# Fitting an antibody to a BrnT family toxin

The site on this BrnT family toxin from Pseudomonadota poses a mixed chemical problem. Aromatic and aliphatic side chains lie beside acids, histidines and exposed loop backbone, so a binder must cover oily surface without leaving buried polar groups unpaired.

Target sequence: MEITYDPAKNAHNIQERGLSFDRAVDFDFHTALYRVDDRHEYGETRIRAMGKLDGRLYALVFVEQAAGIRVISFRKANRREIKRYESSRHSSGV

Starting antibody Fv: VH: QVQLVQSGAEVKKPGASVKVSCKAFGYTFTDNAMHWVRQAPGQGLEWVGWIVLLIGLTNYAQKFQGRVTMTRDTSISTAYMELSRLRSDDTAVYYCARQEQTSIPLDIWGQGTMVTVSS VL: DIQMTQSPSSVSASVGDRVTIACRASESVSDELNWYQQRPGKAPQLLIYAASNLESGVPSRFSGSGSGTDFTLTINSLQPEDFATYYCQQDSKNRLTFGGGTKLEIK

Co-folded model of the target and the binder:
Amino acid sequence: MEITYDPAKNAHNIQERGLSFDRAVDFDFHTALYRVDDRHEYGETRIRAMGKLDGRLYALVFVEQAAGIRVISFRKANRREIKRYESSRHSSGV
Amino acid sequence: QVQLVQSGAEVKKPGASVKVSCKAFGYTFTDNAMHWVRQAPGQGLEWVGWIVLLIGLTNYAQKFQGRVTMTRDTSISTAYMELSRLRSDDTAVYYCARQEQTSIPLDIWGQGTMVTVSS
Amino acid sequence: DIQMTQSPSSVSASVGDRVTIACRASESVSDELNWYQQRPGKAPQLLIYAASNLESGVPSRFSGSGSGTDFTLTINSLQPEDFATYYCQQDSKNRLTFGGGTKLEIK
């Protein structure tokens, strides 16, 4: 999976959050919750994902590309997002 | 009542392509990722890749990169795996398997599709 | 990719026996390890998830233990329907790998 992004946005995210967009390669895409954001003002379809990275929940916004994704934003999930993620969990054996 | 039903057996020549389908019943198709796993005769299980069914994002095992394409048609709750440039060592049973939404295990498996590649 | 090594590759046992199957990962997978049973001619079925949790409908004679790199599936008091092949599987960093399998045969 190829990870691309605006280098200036990545540098800002590293500086403010200690989090490189390159870490998106380790994001748990197959267990994430997704919301498609197709608002016309973006001129593109953005995808919001709530998923785990190293056992902690993160919010990832990206655009799908042929060989991977282009990252728009990447940050730790807030409390409201964590609550939403946990309320939609499924458990095998329940 | 929850089940995955796969397309029928295929016989192919080397160099051809095959497309296997997997139709979901009894649950909301786009809530889960779908995995493909193959098993050569007398051999173990080998992961091929997954697709996030809501958005179409894929991840493939390295040995299949460039030869496999996973797609879906959400309107008919059907996932597809296409494998190109077939070789005799691609002869296997191909399974689709449902990933639990926010957990890791593959809890529901299709019945398997035998793909035979022979000259 | 994380290599999964199962041992033994086969085991012969009798109804009523206890059997232990081992699975080792080439690097830590925490508790992200699952076990599957495959009967001849059938698709695999989930037995145990997250190292030690029984899937719904799985008999209590099955148990899983371990964390990190070393995992064990134990079957107490084997029944005729337990003669099958067992696979461990890890799901770390968006990629899955299976162990080579352990064939459990009737003695």
């Amino acid at each position: 999976m190829e990870i691309t992004y605006d280098p200036a946005k990545n540098a800002h995210n590293i500086q403010e959050r200690g989090l490189s967009f390159d870490r998106a390669v380790d994001f748990d895409f197959h267990t994430a919750l997704y919301r498609v954001d197709d608002r016309h003002e973006y001129g593109e379809t953005r995808i919001r994902a709530m998923g785990k990275l190293d056992g902690r929940l993160y919010a990832l916004v990206f655009v799908e590309q042929a060989a991977g994704i282009r990252v728009i934003s990447f940050r730790k999930a807030n409390r409201r997002e964590i609550k939403r993620y946990e309320s939609s969990r499924h458990s095998s054996g329940v | 009542q929850v089940q995955l039903v796969q397309s029928g057996a295929e016989v192919k020549k080397p160099g051809a392509s095959v497309k296997v389908s997997c139709k979901a019943f009894g649950y909301t198709f786009t809530d889960n990722a779908m995995h493909w796993v193959r098993q050569a005769p007398g051999q173990g299980l080998e992961w091929v890749g997954w697709i996030v069914l809501l958005i179409g994002l894929t991840n493939y095992a390295q040995k299949f990169q460039g030869r496999v394409t996973m797609t879906r048609d959400t309107s008919i709750s059907t996932a597809y795996m296409e494998l190109s440039r077939l070789r005799s060592d691609d002869t296997a049973v191909y399974y689709c398997a449902r990933q639990e939404q926010t957990s890791i295990p593959l809890d529901i498996w299709g019945q398997g599709t035998m793909v035979t590649v022979s000259s | 990719d994380i290599q999964m090594t199962q041992s033994p590759s086969s085991v012969s046992a009798s109804v009523g026996d206890r059997v232990t199957i081992a699975c080792r990962a080439s690097e830590s997978v925490s508790d992200e390890l699952n076990w599957y049973q495959q009967r001849p001619g059938k698709a695999p079925q989930l037995l145990i998830y997250a190292a030690s949790n029984l899937e719904s409908g799985v008999p209590s004679r099955f148990s899983g233990s371990g964390s990190g790199t070393d995992f064990t599936l134990t079957i107490n008091s084997l029944q005729p329907e337990d003669f099958a092949t067992y696979y461990c599987q890890q799901d770390s960093k968006n990629r899955l790998t299976f162990g080579g399998g352990t064939k459990l045969e009737i003695k």

All structures and outcomes here are computed predictions, untested by experiment. Numbering is sequential along each chain; binder residues are marked VH or VL, and all others belong to the target. Each round modifies the best design so far, the incumbent, which is replaced only by an improvement.

## Round 1

Changing VL Asn94 to Tyr seems to hurt predicted binding. The CDR-L3 asparagine hydrogen-bonds to His30 and to the backbone of Phe27 and Phe29 in a target loop. A bulky ring probably cannot reproduce these bonds, though the variant has no reliable pose to confirm this.

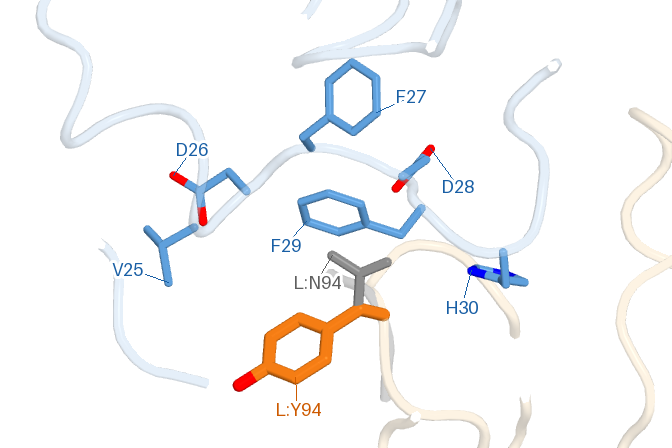
VL Asn94 to Tyr, with the old side chain gray, the new one orange and target residues Val25 through His30 blue. These views use one predicted model apiece and draw its polar contacts as dashes; some don't hold up in repeat predictions, and the text doesn't count them.

## Round 2

The thing to know about VH Ile55 to Lys with VH Ser103 to Tyr is that the pair greatly weakens the modelled interaction. VH Ile55, in CDR-H2, rests against Tyr34, Ile47 and Phe62 on the target's strands, while VH Ser103, in CDR-H3, has no consistent partner. A charge on that hydrophobic patch is a plausible cause, but the variant's placement is uncertain and neither change is tested alone.

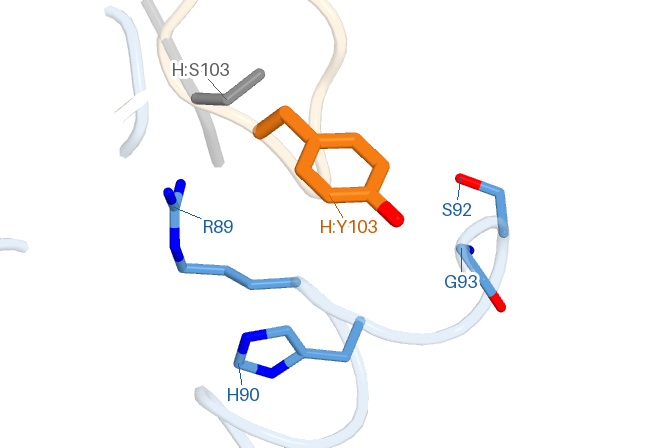
VH Ser103 to Tyr, with target Arg89, His90, Ser92 and Gly93.

## Round 3

In the prediction, VH Trp50 to Leu appears to compromise binding. This CDR-H2 tryptophan lies against Phe29 and His30. No dependable pose emerges with leucine, which may be too small to cover both rings.

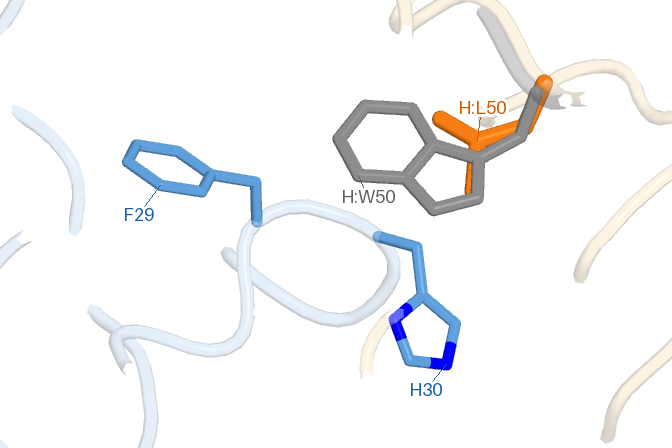
VH Trp50 to Leu, with target Phe29 and His30.

## Round 4

VH Trp50 to His with VL Ser56 to Ala, compared with the incumbent, is predicted to reduce affinity sharply. VL Ser56, in CDR-L2, has no stable contact to lose, and the new geometry is unresolved. Together with round 3, this suggests that Phe29 and His30 need tryptophan's broad face.

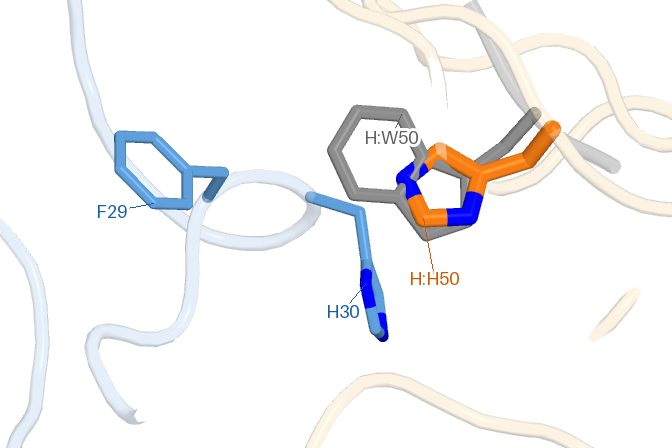
VH Trp50 to His, with target Phe29 and His30.

## Round 5

VH Val52 to Tyr with VH Leu57 to Asn greatly weakens computed binding. In CDR-H2, the valine meets Tyr34, while the leucine covers Met1 and Phe29 and bonds through its backbone to Glu64. Crowding or lost hydrophobic surface could be responsible, but the variant cannot be placed reliably.

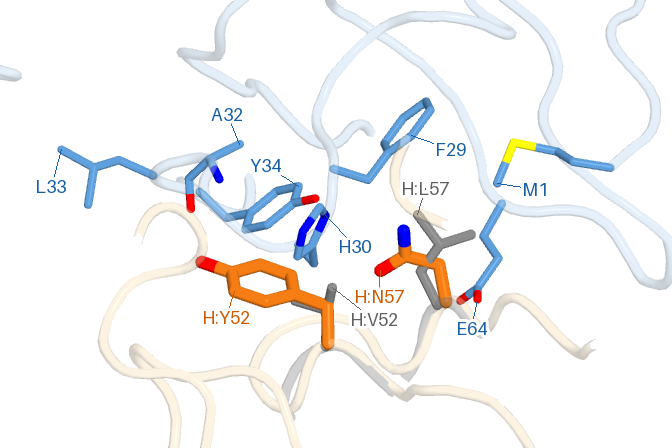
VH Val52 to Tyr and VH Leu57 to Asn, laid onto the earlier design's pose, with target Met1, Phe29, Tyr34 and Glu64.

## Round 6

VH Leu57 to Ile with VL Lys93 to Asn seems not to matter for predicted binding, so neither is kept. The isoleucine retains Phe29 and trades Met1 and the Glu64 bond for Phe62 and Ile69. In CDR-L3, the asparagine grazes His30 where lysine had no lasting contact, and VH Gln99 gains a bond to the His30 backbone. Either aliphatic isomer apparently suits VH position 57.

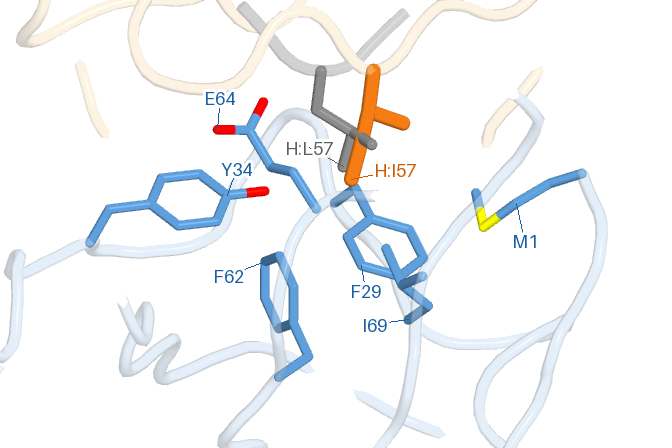
VH Leu57 to Ile, with target Met1, Phe29, Phe62 and Ile69.

## Round 7

The point about VH Ile55 to Leu with VH Ser103 to His is that the pair leaves the modelled interaction about the same. Leucine covers Tyr34, Ile47 and Phe62 as isoleucine does, consistent with their similar chemistry. The histidine reaches Arg89 and VL Asn94 adds a bond to the Val25 backbone, without evident benefit. The incumbent stays.

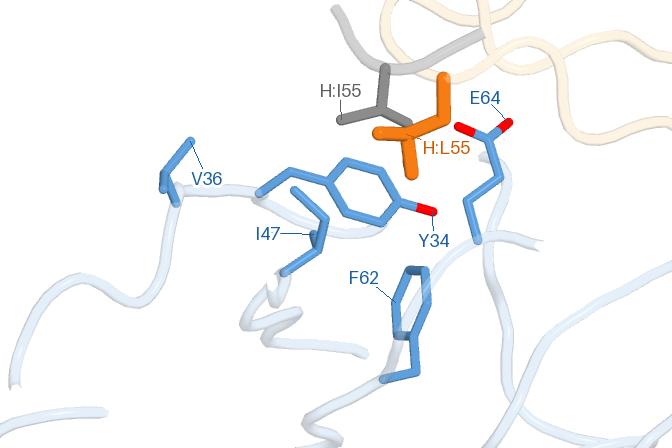
VH Ile55 to Leu, with target Tyr34, Ile47 and Phe62.

## Round 8

As computed, VH Val52 to Ile with VH Gln101 to Ile appears to boost binding, and both are carried forward. One carbon larger than valine, VH Ile52 keeps Tyr34 and also reaches His30. In CDR-H3, VH Ile101 exchanges packing against His90 for glancing contacts with Ala32, Leu33, Ser88 and Ser91. The VH Thr102 backbone gains a bond to Tyr85, while VL Asp91 loses its bond to His30. Fuller packing around His30 may help, but the substitutions are not separated.

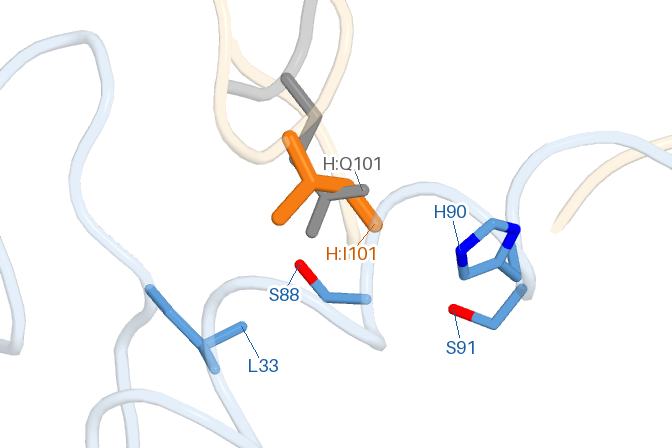
VH Gln101 to Ile, with target Leu33, Ser88, His90 and Ser91.

## Round 9

VH Ala33 to Val with VL Asp91 to Arg is predicted to enhance affinity, giving a new incumbent. Both old side chains, in CDR-H1 and CDR-L3 respectively, only brush His30, whereas both new ones pack against it. The arginine also forms a salt bridge with Asp28, and a close approach between that acid and VL Glu32 disappears. Better charge pairing is a likely contributor, though valine may share the credit.

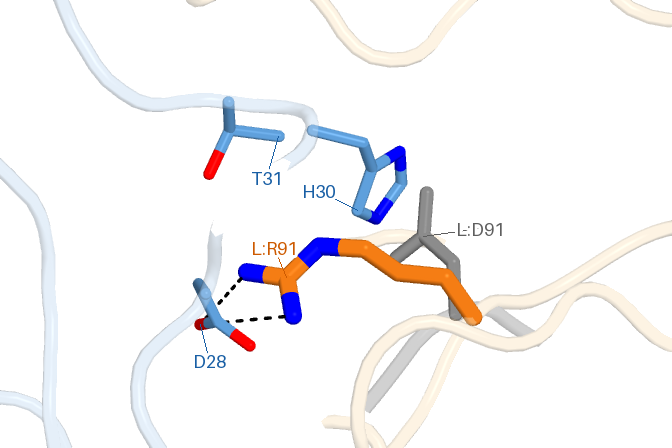
VL Asp91 to Arg, with target Asp28, His30 and Thr31.

## Round 10

VH Ile101 to Gln greatly strengthens predicted binding, and this reversion is kept. Isoleucine now sits against Ala32 and Tyr34, whereas glutamine only skims Leu33 and Ser88. VL Asn94 gains a bond to the His30 backbone, but the contacts hardly explain so large an effect. A substitution accepted as half of a pair can thus be worth undoing.

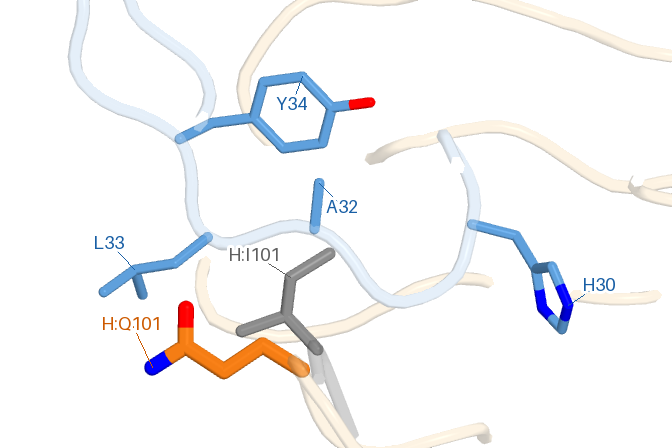
VH Ile101 to Gln, with target His30, Ala32, Leu33 and Tyr34.

## Round 11

VH Val33 to Ala with VL Arg91 to Asp seems to hurt modelled binding badly. VH position 33 touches His30 faintly either way. The aspartate bonds to His30 through its backbone, but the salt bridge vanishes, VL Glu32 again approaches Asp28, and VH Gln99 loses a bond to His30. This supports the charge argument, although the two positions again change together.

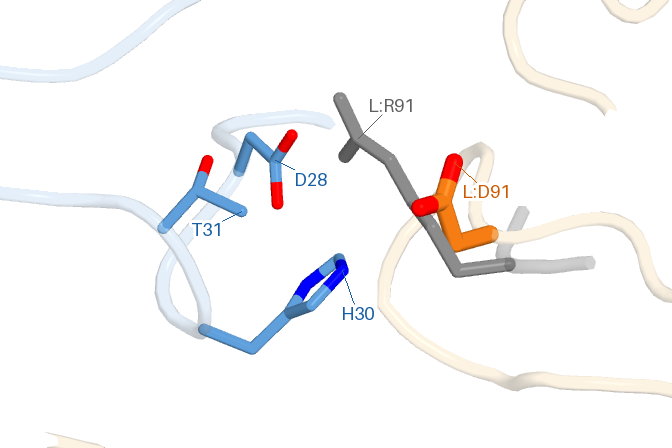
VL Arg91 to Asp, with target Asp28, His30 and Thr31.

## Round 12

What matters about VH Gly56 to Pro with VL Asn94 to Phe is that the pair greatly weakens the predicted interaction. In CDR-H2, proline merely grazes Glu64, as glycine does. Phenylalanine leans on Asp26 and Phe27 but forfeits asparagine's bonds to the backbone of Phe27, Phe29 and His30. As in round 1, a ring seems a poor replacement for this amide.

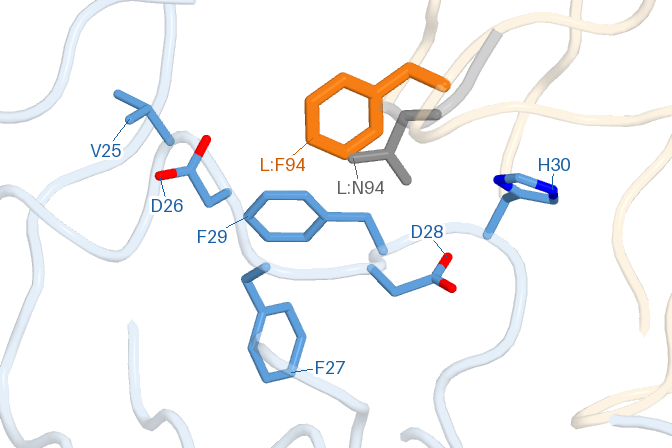
VL Asn94 to Phe, with target residues Val25 through His30.

## Round 13

By the calculation, VH Val33 to Gln with VL Glu32 to Tyr appears to compromise binding. Glutamine keeps valine's marginal contact with His30 and adds equally faint ones with Ala32 and Tyr34. In CDR-L1, tyrosine brushes Lys52 where glutamate has no regular partner. These contacts do not explain the loss.

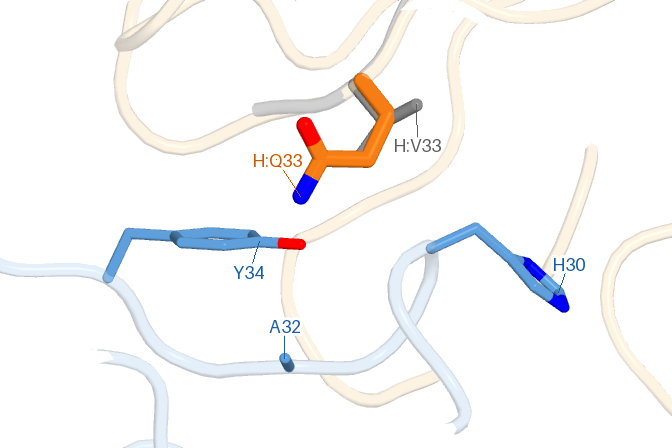
VH Val33 to Gln, with target His30, Ala32 and Tyr34.

## Round 14

VH Gln99 to Leu, relative to the incumbent, is predicted to reduce affinity severely. This CDR-H3 glutamine hydrogen-bonds to both the backbone and side chain of His30. Leucine preserves only the packing, and the binder shifts. VH His35 picks up a bond to His30, but VH Ile52 leaves His30, VH Leu54 leaves Val36 and VH Thr102 leaves Leu33. The amide probably helps hold the wider interface in register.

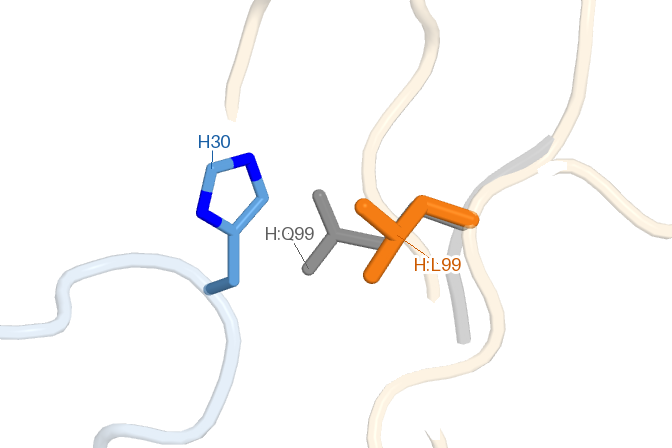
VH Gln99 to Leu beside target His30, with the old binder laid onto the new pose.

## Round 15

VH Leu54 to Gly with VH Ile55 to Tyr greatly weakens expected binding. Glycine gives up the CDR-H2 leucine's contacts with Tyr34 and Val36, while tyrosine keeps Tyr34 and Ile47 and adds Glu64. His30 also loses its packing with VH Ile52 and a bond to VH Gln99. Reduced hydrophobic cover, a looser loop or the larger ring could each contribute.

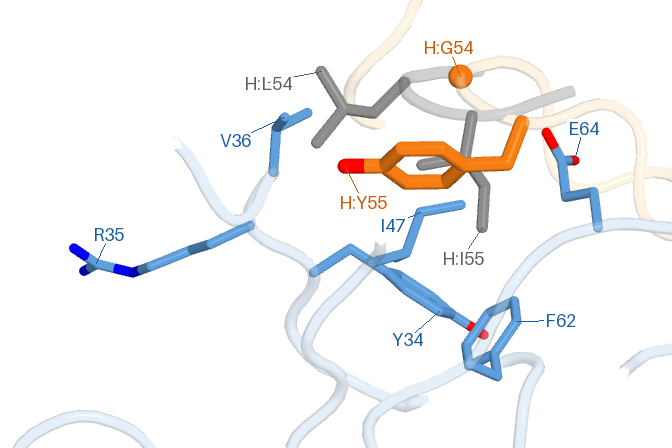
VH Leu54 to Gly and VH Ile55 to Tyr, with target Tyr34, Val36, Ile47 and Glu64.

## What the target wants

The best design is the incumbent from round 10, predicted to bind far better than the start. It carries VH Ala33 to Val, VH Val52 to Ile and VL Asp91 to Arg.

Final sequence: VH: QVQLVQSGAEVKKPGASVKVSCKAFGYTFTDNVMHWVRQAPGQGLEWVGWIILLIGLTNYAQKFQGRVTMTRDTSISTAYMELSRLRSDDTAVYYCARQEQTSIPLDIWGQGTMVTVSS VL: DIQMTQSPSSVSASVGDRVTIACRASESVSDELNWYQQRPGKAPQLLIYAASNLESGVPSRFSGSGSGTDFTLTINSLQPEDFATYYCQQRSKNRLTFGGGTKLEIK

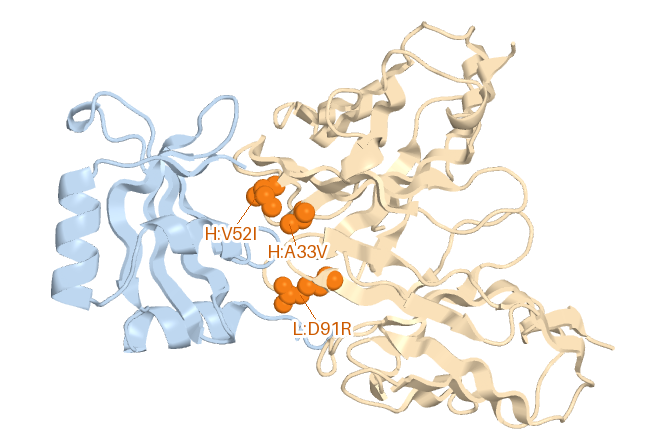
The final complex, with the target pale blue, the binder pale orange and side chains that differ from the start as orange spheres.

The predictions favor polar partners for the target loop from Phe27 to His30: amides at VH Gln99 and VL Asn94 for hydrogen bonds, and VL Arg91, tested together with VH Val33, opposite Asp28. Beside these, they favor a hydrophobic CDR-H2, with broad VH Trp50 over Phe29 and His30, aliphatic VH Ile52, VH Leu54 and VH Ile55 around Tyr34, and VH Leu57 against Met1 and Phe29. Leucine and isoleucine both appear acceptable at VH positions 55 and 57, while glutamine is preferred to isoleucine at VH position 101.

The predictions disfavor replacing the loop-binding amides with aromatic or aliphatic groups, or shrinking VH Trp50. On the less direct evidence of paired substitutions, they also disfavor an acid facing Asp28, and charge, polarity or large size changes among the aliphatic residues of CDR-H2.